# Fitting a minibinder around a phenylalanine on a CBS domain protein

A phenylalanine near the N terminus is the landmark of this site on the target, a CBS domain-containing protein. The 67-residue minibinder surrounds its ring with side chains from helices 2 and 3. Nothing here is measured in a lab: both the structures and the effects of replacements are computed.

Target sequence: MNIAFFLLPKQEVTCVTSDSTLRQTLERMEYHRFTAVPILNKEGKYIGTVTEGDLLWYMKNAEGKISFENASKFLLKDVPLRLDIKPVSIDANMEDLINLAKVQNFVPVVDDMERFIGIVRRSQIIEYCEGIVSKESMKAK

Starting binder: MTREEARRIIERAYRRYRGRAYPRVVRGLYLSAIDRAEHTKDPDAVLRRFLTTLAYFQGVSVEELLQ

Structure prediction before any mutation:
């Protein structure tokens, strides 16, 4: 089963750029209730994924130098990413995503030029697996 | 809408766009959508997902797909 059917396309995904401020990133994540968002460069290529945990620990490790009031003065590109959230090709199958769903809330999807196409959510991968289990149960009857 | 109505719309849009941008992705999308539409409790959701995704890959609006 090709992942394109389960794709949440780029225009429906909250993304940020490495030029985004810390404040912009926090506000985007809060507004959309996302705990993680993809980071794109100016060419639309996937760079990585920033999480709430990355932002939290960056601010904590600044020992009071960074707050919500001054977060607009800090750039996302300076925040260390603690997890290497790797993308998959748009040509992938849903079965290829099962192991990633164990550790990631979503899987970033790119084309053959590494441009960000969208994401597949963990919930969509689980729903796919449920559909397989239901089909196997119906065949056994 | 009915599953049959959703299937017809999916098939019509696929026939118009199958030879254009991302042909292997569009074929996989079509086959997945048809399989899902066969058993879904919500044909409108399946159709909406197919059309939105197809429109994205073709760089057109959903309205253009439905013409």
């Amino acid at each position: 089963m090709n992942i394109a059917f389960f794709l949440l396309p780029k225009q429906e995904v909250t993304c940020v750029t490495s030029d985004s401020t810390l404040r912009q990133t926090l506000e985007r994540m809060e507004y959309h209730r996302f705990t993680a968002v993809p980071i794109l460069n100016k060419e639309g290529k996937y760079i990585g994924t920033v999480t709430e945990g990355d932002l939290l620990w960056y601010m904590k490790n600044a020992e009071g130098k960074i707050s919500f009031e001054n977060a607009s003065k800090f750039l996302l590109k300076d925040v260390p990413l603690r997890l290497d959230i790797k993308p998959v090709s748009i040509d992938a199958n849903m079965e290829d995503l099962i192991n990633l769903a164990k550790v990631q809330n979503f899987v970033p999807v790119v084309d053959d030029m590494e441009r960000f196409i969208g994401i597949v959510r963990r919930s969509q991968i689980i729903e796919y697996c449920e559909g397989i289990v239901s089909k196997e149960s119906m065949k056994a009857k | 809408m009915t599953r049959e109505e959703a299937r017809r719309i999916i098939e019509r849009a696929y026939r118009r766009y199958r030879g254009r941008a991302y042909p292997r992705v569009v074929r996989g999308l079509y086959l997945s959508a048809i399989d899902r539409a066969e058993h879904t409790k919500d044909p409108d959701a399946v159709l909406r997902r197919f059309l939105t995704t197809l429109a994205y890959f073709q760089g057109v609006s959903v309205e253009e797909l439905l013409q």

At the start, binder Leu29, Ser32, Ala33, Arg36, Val46 and Arg49 all meet that landmark, target Phe5. Binder Tyr56 and Phe57 cover a neighbouring patch that includes target Leu7, Pro9, Ile90 and Ile117. Every replacement is in the binder, and each mutant is built on and compared with the current lead, initially the starting design.

## 1. p.Phe57Met

For p.Phe57Met, the predicted outcome is a loss of affinity. Binder Phe57, on helix 3, rests against target Leu7, Ile90 and Ile117, whereas the mutant cannot be placed reliably. Methionine is hydrophobic too, but its flexible chain may fill this space less well. The starting design remains the current lead.

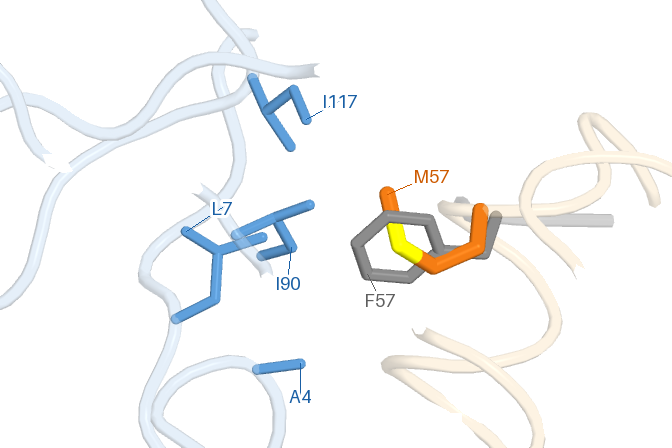
Close-up of p.Phe57Met, with the old side chain gray, the new one orange, and target Ala4, Leu7, Ile90 and Ile117 blue. Only one of the repeated predictions is pictured each time, with dashes for its possible hydrogen bonds; a bond that most other predictions lack is treated as absent in the text.

## 2. p.Ala33Val/p.Arg36Leu/p.Tyr56Gln

If p.Ala33Val/p.Arg36Leu/p.Tyr56Gln is made, the binder is expected to bind worse. In the current lead, Ala33 and Arg36 on helix 2 touch target Phe5, the arginine pairs with target Glu127, and Tyr56 on helix 3 covers the patch around target Pro9. The mutant has no dependable pose, and the blame cannot be assigned to any one replacement.

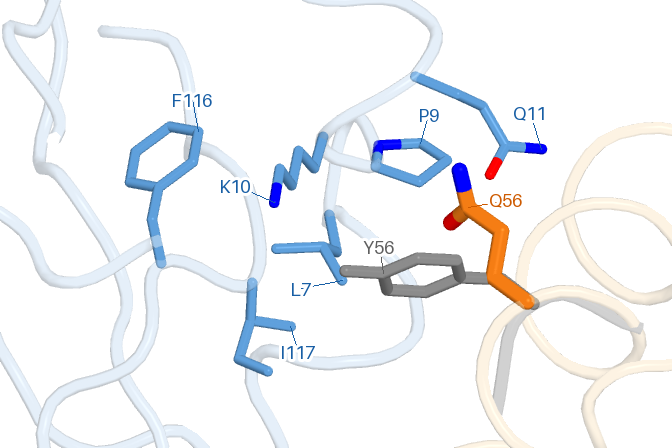
The p.Tyr56Gln replacement, laid onto the earlier pose, with target Leu7, Pro9, Gln11 and Ile117.

## 3. p.Thr53Trp

According to the structural model, p.Thr53Trp decreases binding. Binder Thr53, on helix 3, only grazes target Ala4, and with tryptophan there the binder's placement becomes uncertain. A broad, rigid indole is plausibly more than this gap can hold.

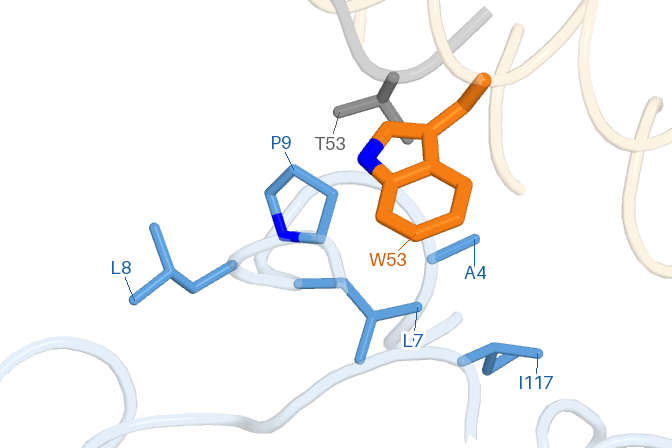
The p.Thr53Trp replacement beside target Ala4, Leu7, Pro9 and Ile117.

## 4. p.Ser32Tyr/p.Arg36Ile/p.Arg49Asp

The prediction for p.Ser32Tyr/p.Arg36Ile/p.Arg49Asp is lower affinity. All three original residues touch target Phe5, and binder Arg49, on helix 3, also hydrogen-bonds to the backbone of target Phe5 and Leu7. An aspartate side chain cannot donate those bonds, but with three replacements and no trustworthy pose, that is only one possible cause.

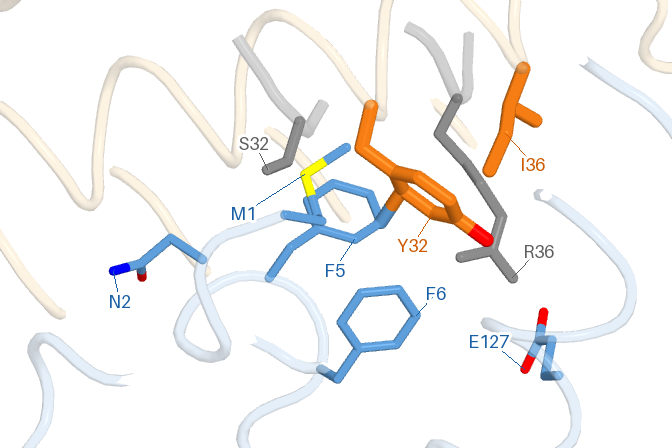
The p.Ser32Tyr/p.Arg36Ile replacements with target Met1, Phe5, Phe6 and Glu127.

## 5. p.Gly28Asn/p.Leu29Phe/p.Tyr56Val

Make p.Gly28Asn/p.Leu29Phe/p.Tyr56Val and the binder is predicted to bind less well. On its helix 2, Gly28 skims target Asn2 and Leu29 sits against target Ala4 and Phe5. The mutant enlarges both while removing the ring of binder Tyr56. Crowding or lost coverage could be responsible, but no reliable complex is available to tell them apart.

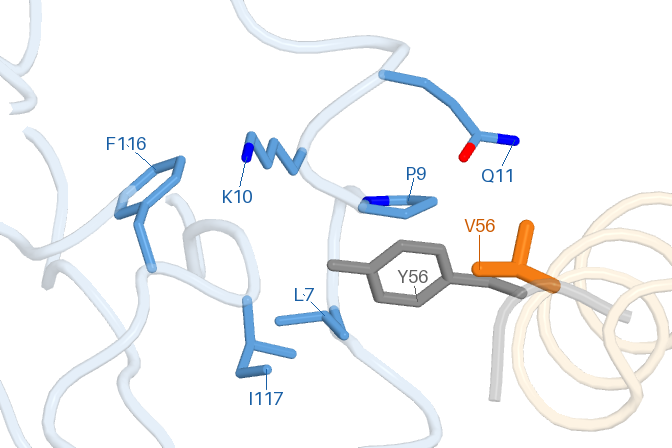
The p.Tyr56Val replacement, overlaid on the earlier pose, near target Leu7, Pro9, Gln11 and Ile117.

## 6. p.Leu29Trp/p.Ala33Leu/p.Thr52Arg

In the model, p.Leu29Trp/p.Ala33Leu/p.Thr52Arg weakens binding. Binder Leu29 and Ala33 already touch target Phe5, while Thr52 on helix 3 has no consistent partner. Extra bulk may leave too little room for the target's ring, although the pose is uncertain and the three effects cannot be separated.

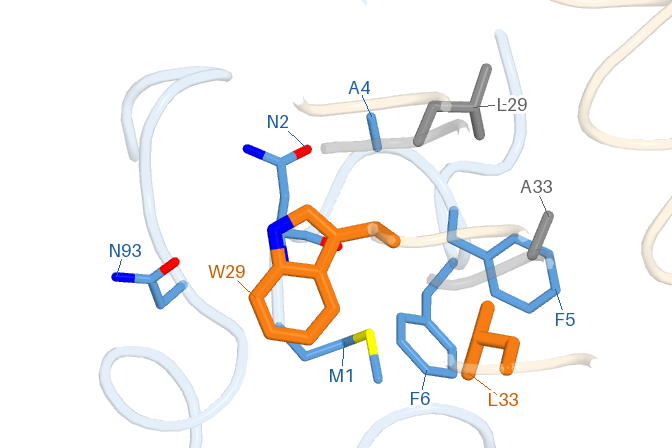
The p.Leu29Trp/p.Ala33Leu replacements, laid onto the earlier pose, around target Ala4, Phe5 and Phe6.

## 7. p.Ser32Val

For p.Ser32Val, the computed outcome is a loss of affinity. Binder Ser32 lies against target Met1 and Phe5, and the valine mutant finds no convincing position. Those neighbours are greasy, yet the result suggests that a polar group is useful here.

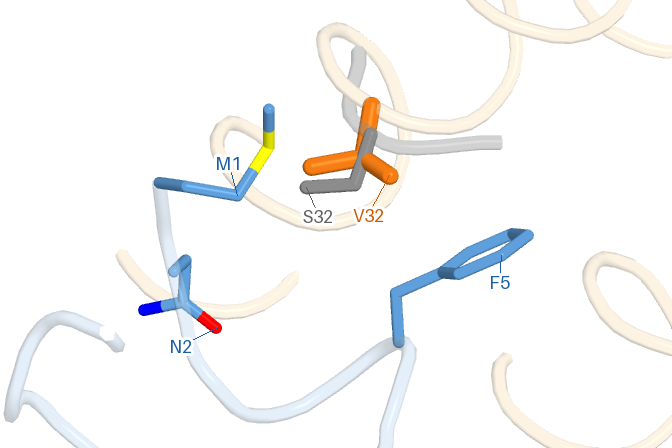
The p.Ser32Val replacement next to target Met1, Asn2 and Phe5.

## 8. p.Leu29Met/p.Arg36Tyr/p.Phe57His

With p.Leu29Met/p.Arg36Tyr/p.Phe57His, the binder is expected to hold the target less tightly. The mutant alters two neighbours of target Phe5, removes the charge that pairs with target Glu127, and offers a more polar ring to target Leu7, Ile90 and Ile117. Any of these might matter, and the new contacts are unresolved.

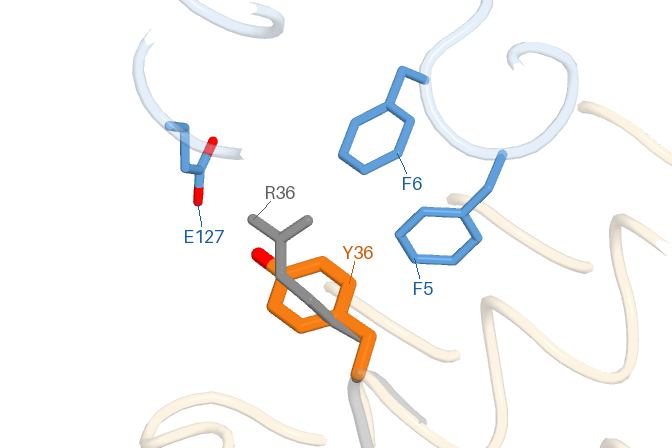
The p.Arg36Tyr replacement, superimposed on the earlier pose, with target Phe5, Phe6 and Glu127.

## 9. p.Tyr56Asp

The structural model has p.Tyr56Asp reducing binding. Binder Tyr56 spans target Leu7, Pro9, Gln11 and Ile117 and hydrogen-bonds to the Ile117 backbone. The mutant's pose is unsettled. Aspartate is probably too short for either job, and its charge would be costly to bury against a largely nonpolar surface.

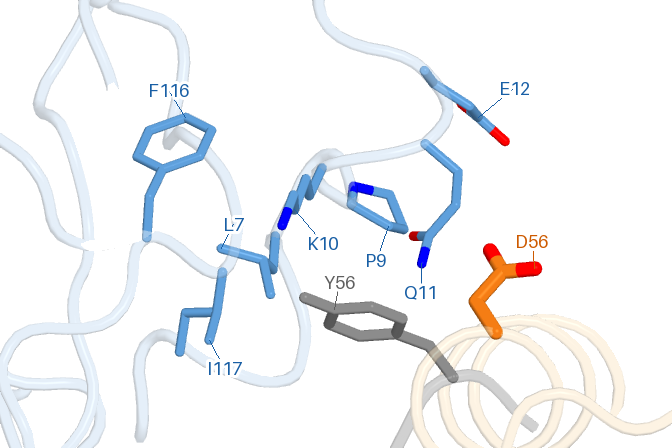
The p.Tyr56Asp replacement among target Leu7, Pro9, Gln11, Glu12 and Ile117.

## 10. p.Ser32Ile

The predicted result of p.Ser32Ile is a drop in affinity. No dependable arrangement replaces the serine's contacts with target Met1 and Phe5. Like valine, isoleucine is nonpolar and branches at the beta carbon, and either feature could be unwelcome at this point on helix 2.

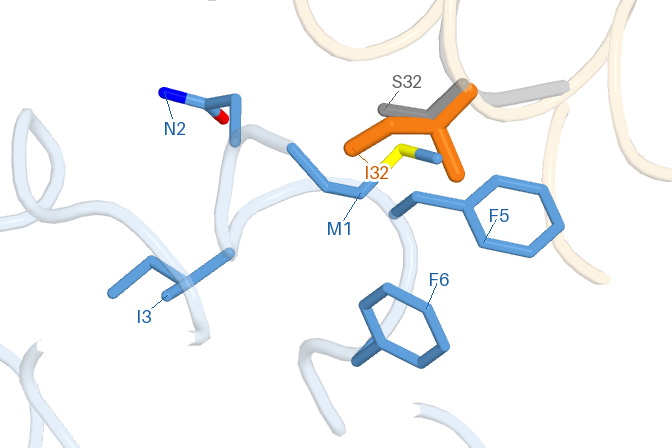
The p.Ser32Ile replacement, laid onto the earlier pose, near target Met1, Asn2, Phe5 and Phe6.

## 11. p.Ser32Leu

If p.Ser32Leu is made, binding is predicted to worsen. Again the serine beside target Met1 and Phe5 is gone and the pose is in doubt. Leucine suits helices and has no beta branch, so hydrophobic character is the likelier common problem.

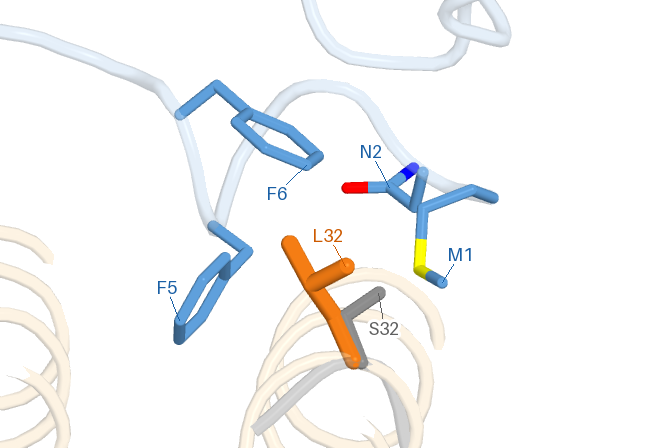
The p.Ser32Leu replacement, overlaid on the earlier pose, beside target Met1, Asn2, Phe5 and Phe6.

## 12. p.Val46Leu

According to the model, p.Val46Leu leaves binding about the same. Either side chain reaches target Phe5 from helix 3. Elsewhere, binder Phe57 picks up target Ala4 while binder Ala33 loses target Phe5, which looks like an even trade. The starting design is still the current lead.

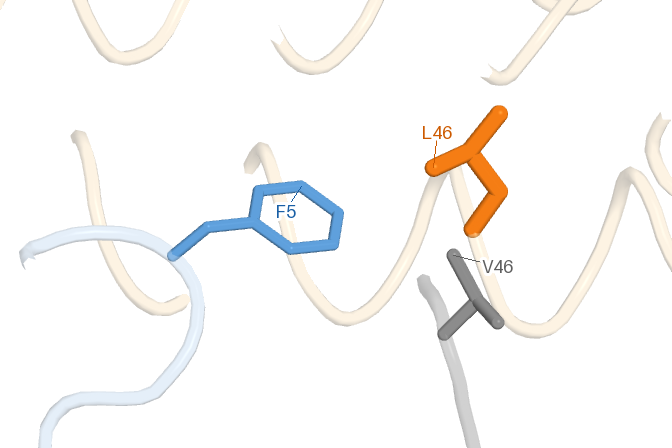
The p.Val46Leu replacement with target Phe5.

## 13. p.Tyr22Asp

For p.Tyr22Asp, the prediction is weaker affinity. Binder Tyr22 sits in a loop and just brushes target Asp111 and Arg115, so its contacts hardly explain the loss. Repulsion from target Asp111 is possible, but the mutant's placement is too uncertain to check.

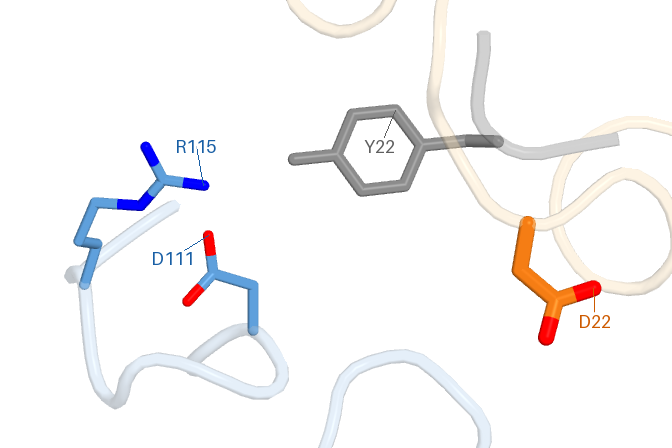
The p.Tyr22Asp replacement near target Asp111 and Arg115.

## 14. p.Val25Ala

If p.Val25Ala is made, the binder is predicted to bind far better. On helix 2, valine leans on target Ile90, whereas alanine makes a backbone hydrogen bond to target Asp91. Binder Tyr22 now settles against target Asp111, and binder Phe57 exchanges target Ile117 for Ala4.

The likely reading is that valine props the helix away from the target loop, and a methyl group lets it come close enough to bond. A side chain can make a contact and still be in the way. This mutant becomes the current lead.

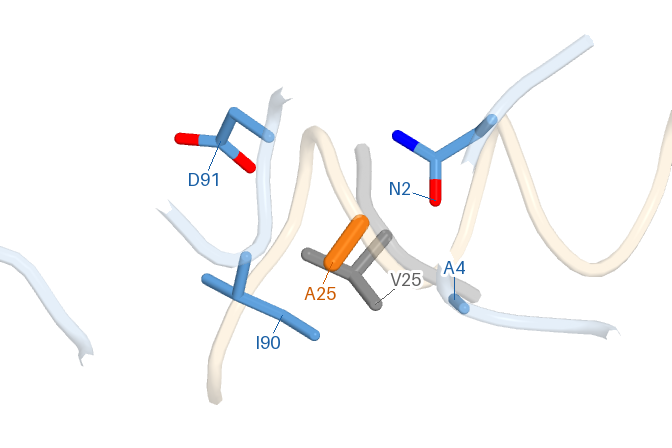
The p.Val25Ala replacement with target Asn2, Ala4, Ile90 and Asp91.

## 15. p.Ser32Glu

According to the structural model, p.Ser32Glu greatly increases binding. Glutamate keeps the contacts with target Met1 and Phe5 and extends to Phe6. Binder Tyr22 gains target Ile90, while binder Tyr56 slips off target Leu7.

Glutamate's methylenes may lie along the hydrophobic residues while its charged tip stays in water, an option that valine, isoleucine and leucine lack. Those were tested with binder Val25 still present, though, so the comparison is imperfect. The current lead now carries Ala25 and Glu32.

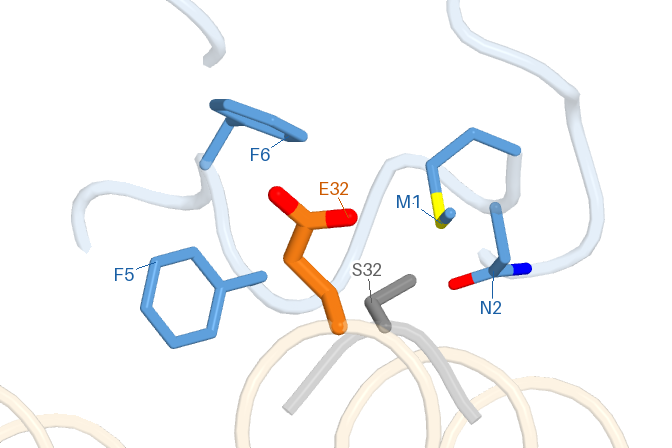
The p.Ser32Glu replacement beside target Met1, Asn2, Phe5 and Phe6.

## 16. p.Thr53Phe

For p.Thr53Phe, the predicted outcome is a large loss of affinity. Where threonine hardly reaches target Ala4, the ring meets target Pro9, and binder Arg49 gains a hydrogen bond to the target Phe5 backbone. However, binder Tyr22 and Ala25 both lose target Ile90. As may happen with tryptophan, the ring seems to wedge the partners apart. The current lead stands.

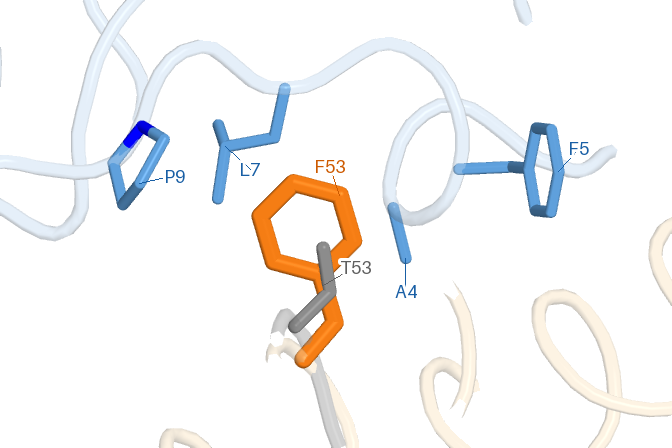
The p.Thr53Phe replacement among target Ala4, Phe5, Leu7 and Pro9.

## 17. p.Phe57Thr

With p.Phe57Thr, the binder is expected to bind worse. Phenylalanine touches target Ala4, Leu7 and Ile90, while threonine keeps no lasting contact, presumably because it is too short and polar. Binder Tyr56 regains target Leu7, apparently without making up the difference, and the replacement is dropped.

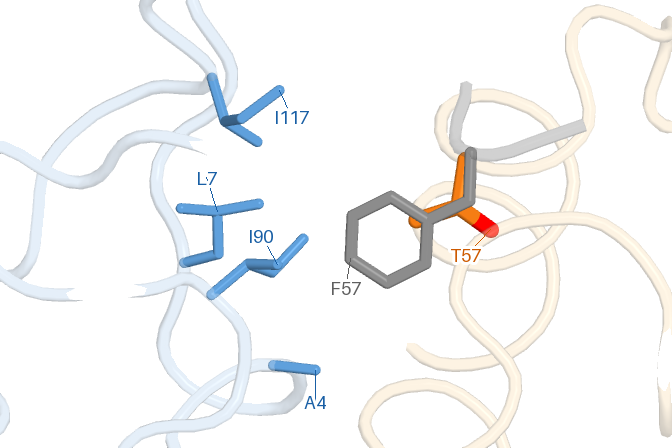
The p.Phe57Thr replacement with target Ala4, Leu7, Ile90 and Ile117.

## 18. p.Arg36Gln/p.Thr53Ile/p.Phe57Leu

In the model, p.Arg36Gln/p.Thr53Ile/p.Phe57Leu increases binding. Binder Gln36 touches target Phe5 as the arginine does, and binder Ile53 engages target Leu7 and Pro9, beyond threonine's light touch on Ala4. Binder Leu57 gives up the ring's packing and only skims target Ala4 and Ile117. Backbone hydrogen bonds also appear from binder Ala25 to target Asp91, and from binder Arg49 to target Phe5 and Phe6.

More hydrophobic bulk at 53 with less at 57 may seat helix 3 better, but no replacement is isolated here. All three pass into the current lead.

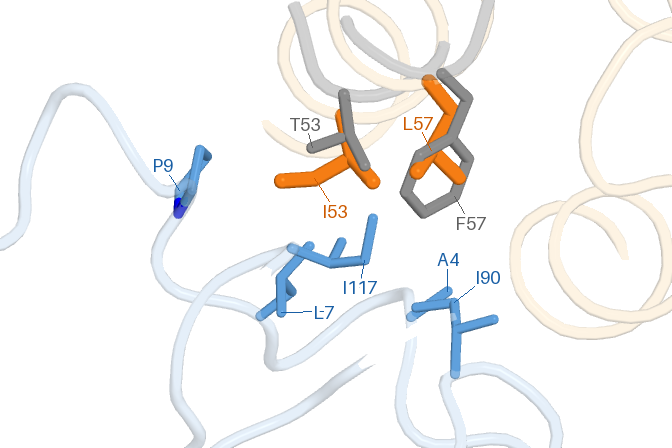
The p.Thr53Ile/p.Phe57Leu replacements near target Ala4, Leu7, Pro9, Ile90 and Ile117.

## 19. p.Tyr56Ile

The computed outcome for p.Tyr56Ile is reduced affinity. Isoleucine retains target Pro9, Gln11 and Ile117 but loses Leu7 and the hydrogen bond to the Ile117 backbone. Some packing appears elsewhere, yet binder Tyr22, Ala25 and Arg49 lose hydrogen bonds to target Asp111, Asp91 and Phe6, respectively. The tyrosine, which is kept, may help align the whole interface.

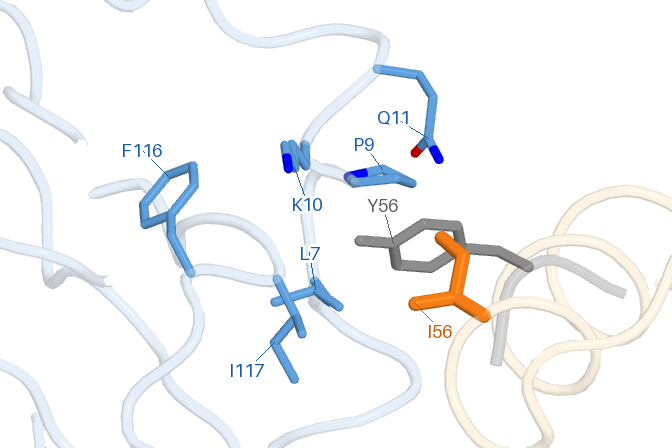
The p.Tyr56Ile replacement beside target Leu7, Pro9, Gln11 and Ile117.

## What this target wants from a binder

The best design overall is mutant 18, which carries p.Val25Ala/p.Ser32Glu/p.Arg36Gln/p.Thr53Ile/p.Phe57Leu. Its interface is confidently modelled, and its predicted binding is far better than that of the start.

Final binder: MTREEARRIIERAYRRYRGRAYPRAVRGLYLEAIDQAEHTKDPDAVLRRFLTILAYLQGVSVEELLQ

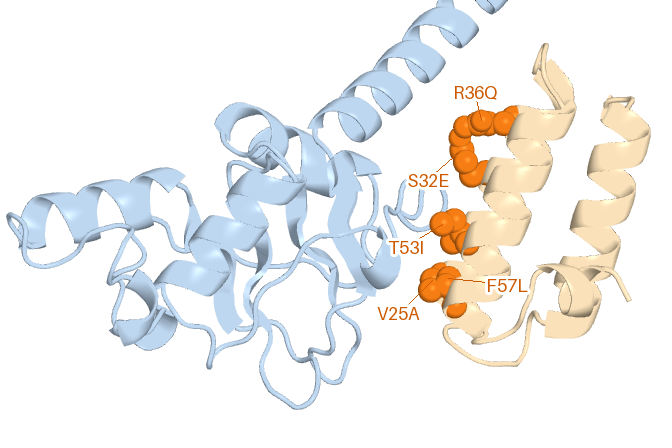
The whole final complex, with the target pale blue, the binder pale orange and side chains that differ from the start as orange spheres.

The predictions favor enclosing target Phe5 with binder Leu29, Glu32, Ala33, Gln36, Val46 and Arg49, with the arginine also bonding to the target backbone. Position 32 does best with glutamate's reach and polar tip, while 46 accepts valine or leucine. Binder Asp35 adds a salt bridge to target Lys135, though its contribution is untested.

Beside target Ile90 and Asp91, they favor a small residue at binder position 25, with tyrosine retained at 22. Over target Leu7, Pro9 and Ile117, they favor binder Tyr56, which supplies both a ring and a hydrogen bond. Binder Ile53 and Leu57 are supported only as a set with Gln36.

The replacements they argue against are aliphatic side chains at 32, large aromatics at 53, aspartate at 22, the loss of tyrosine at 56, and methionine or threonine as a lone change at 57.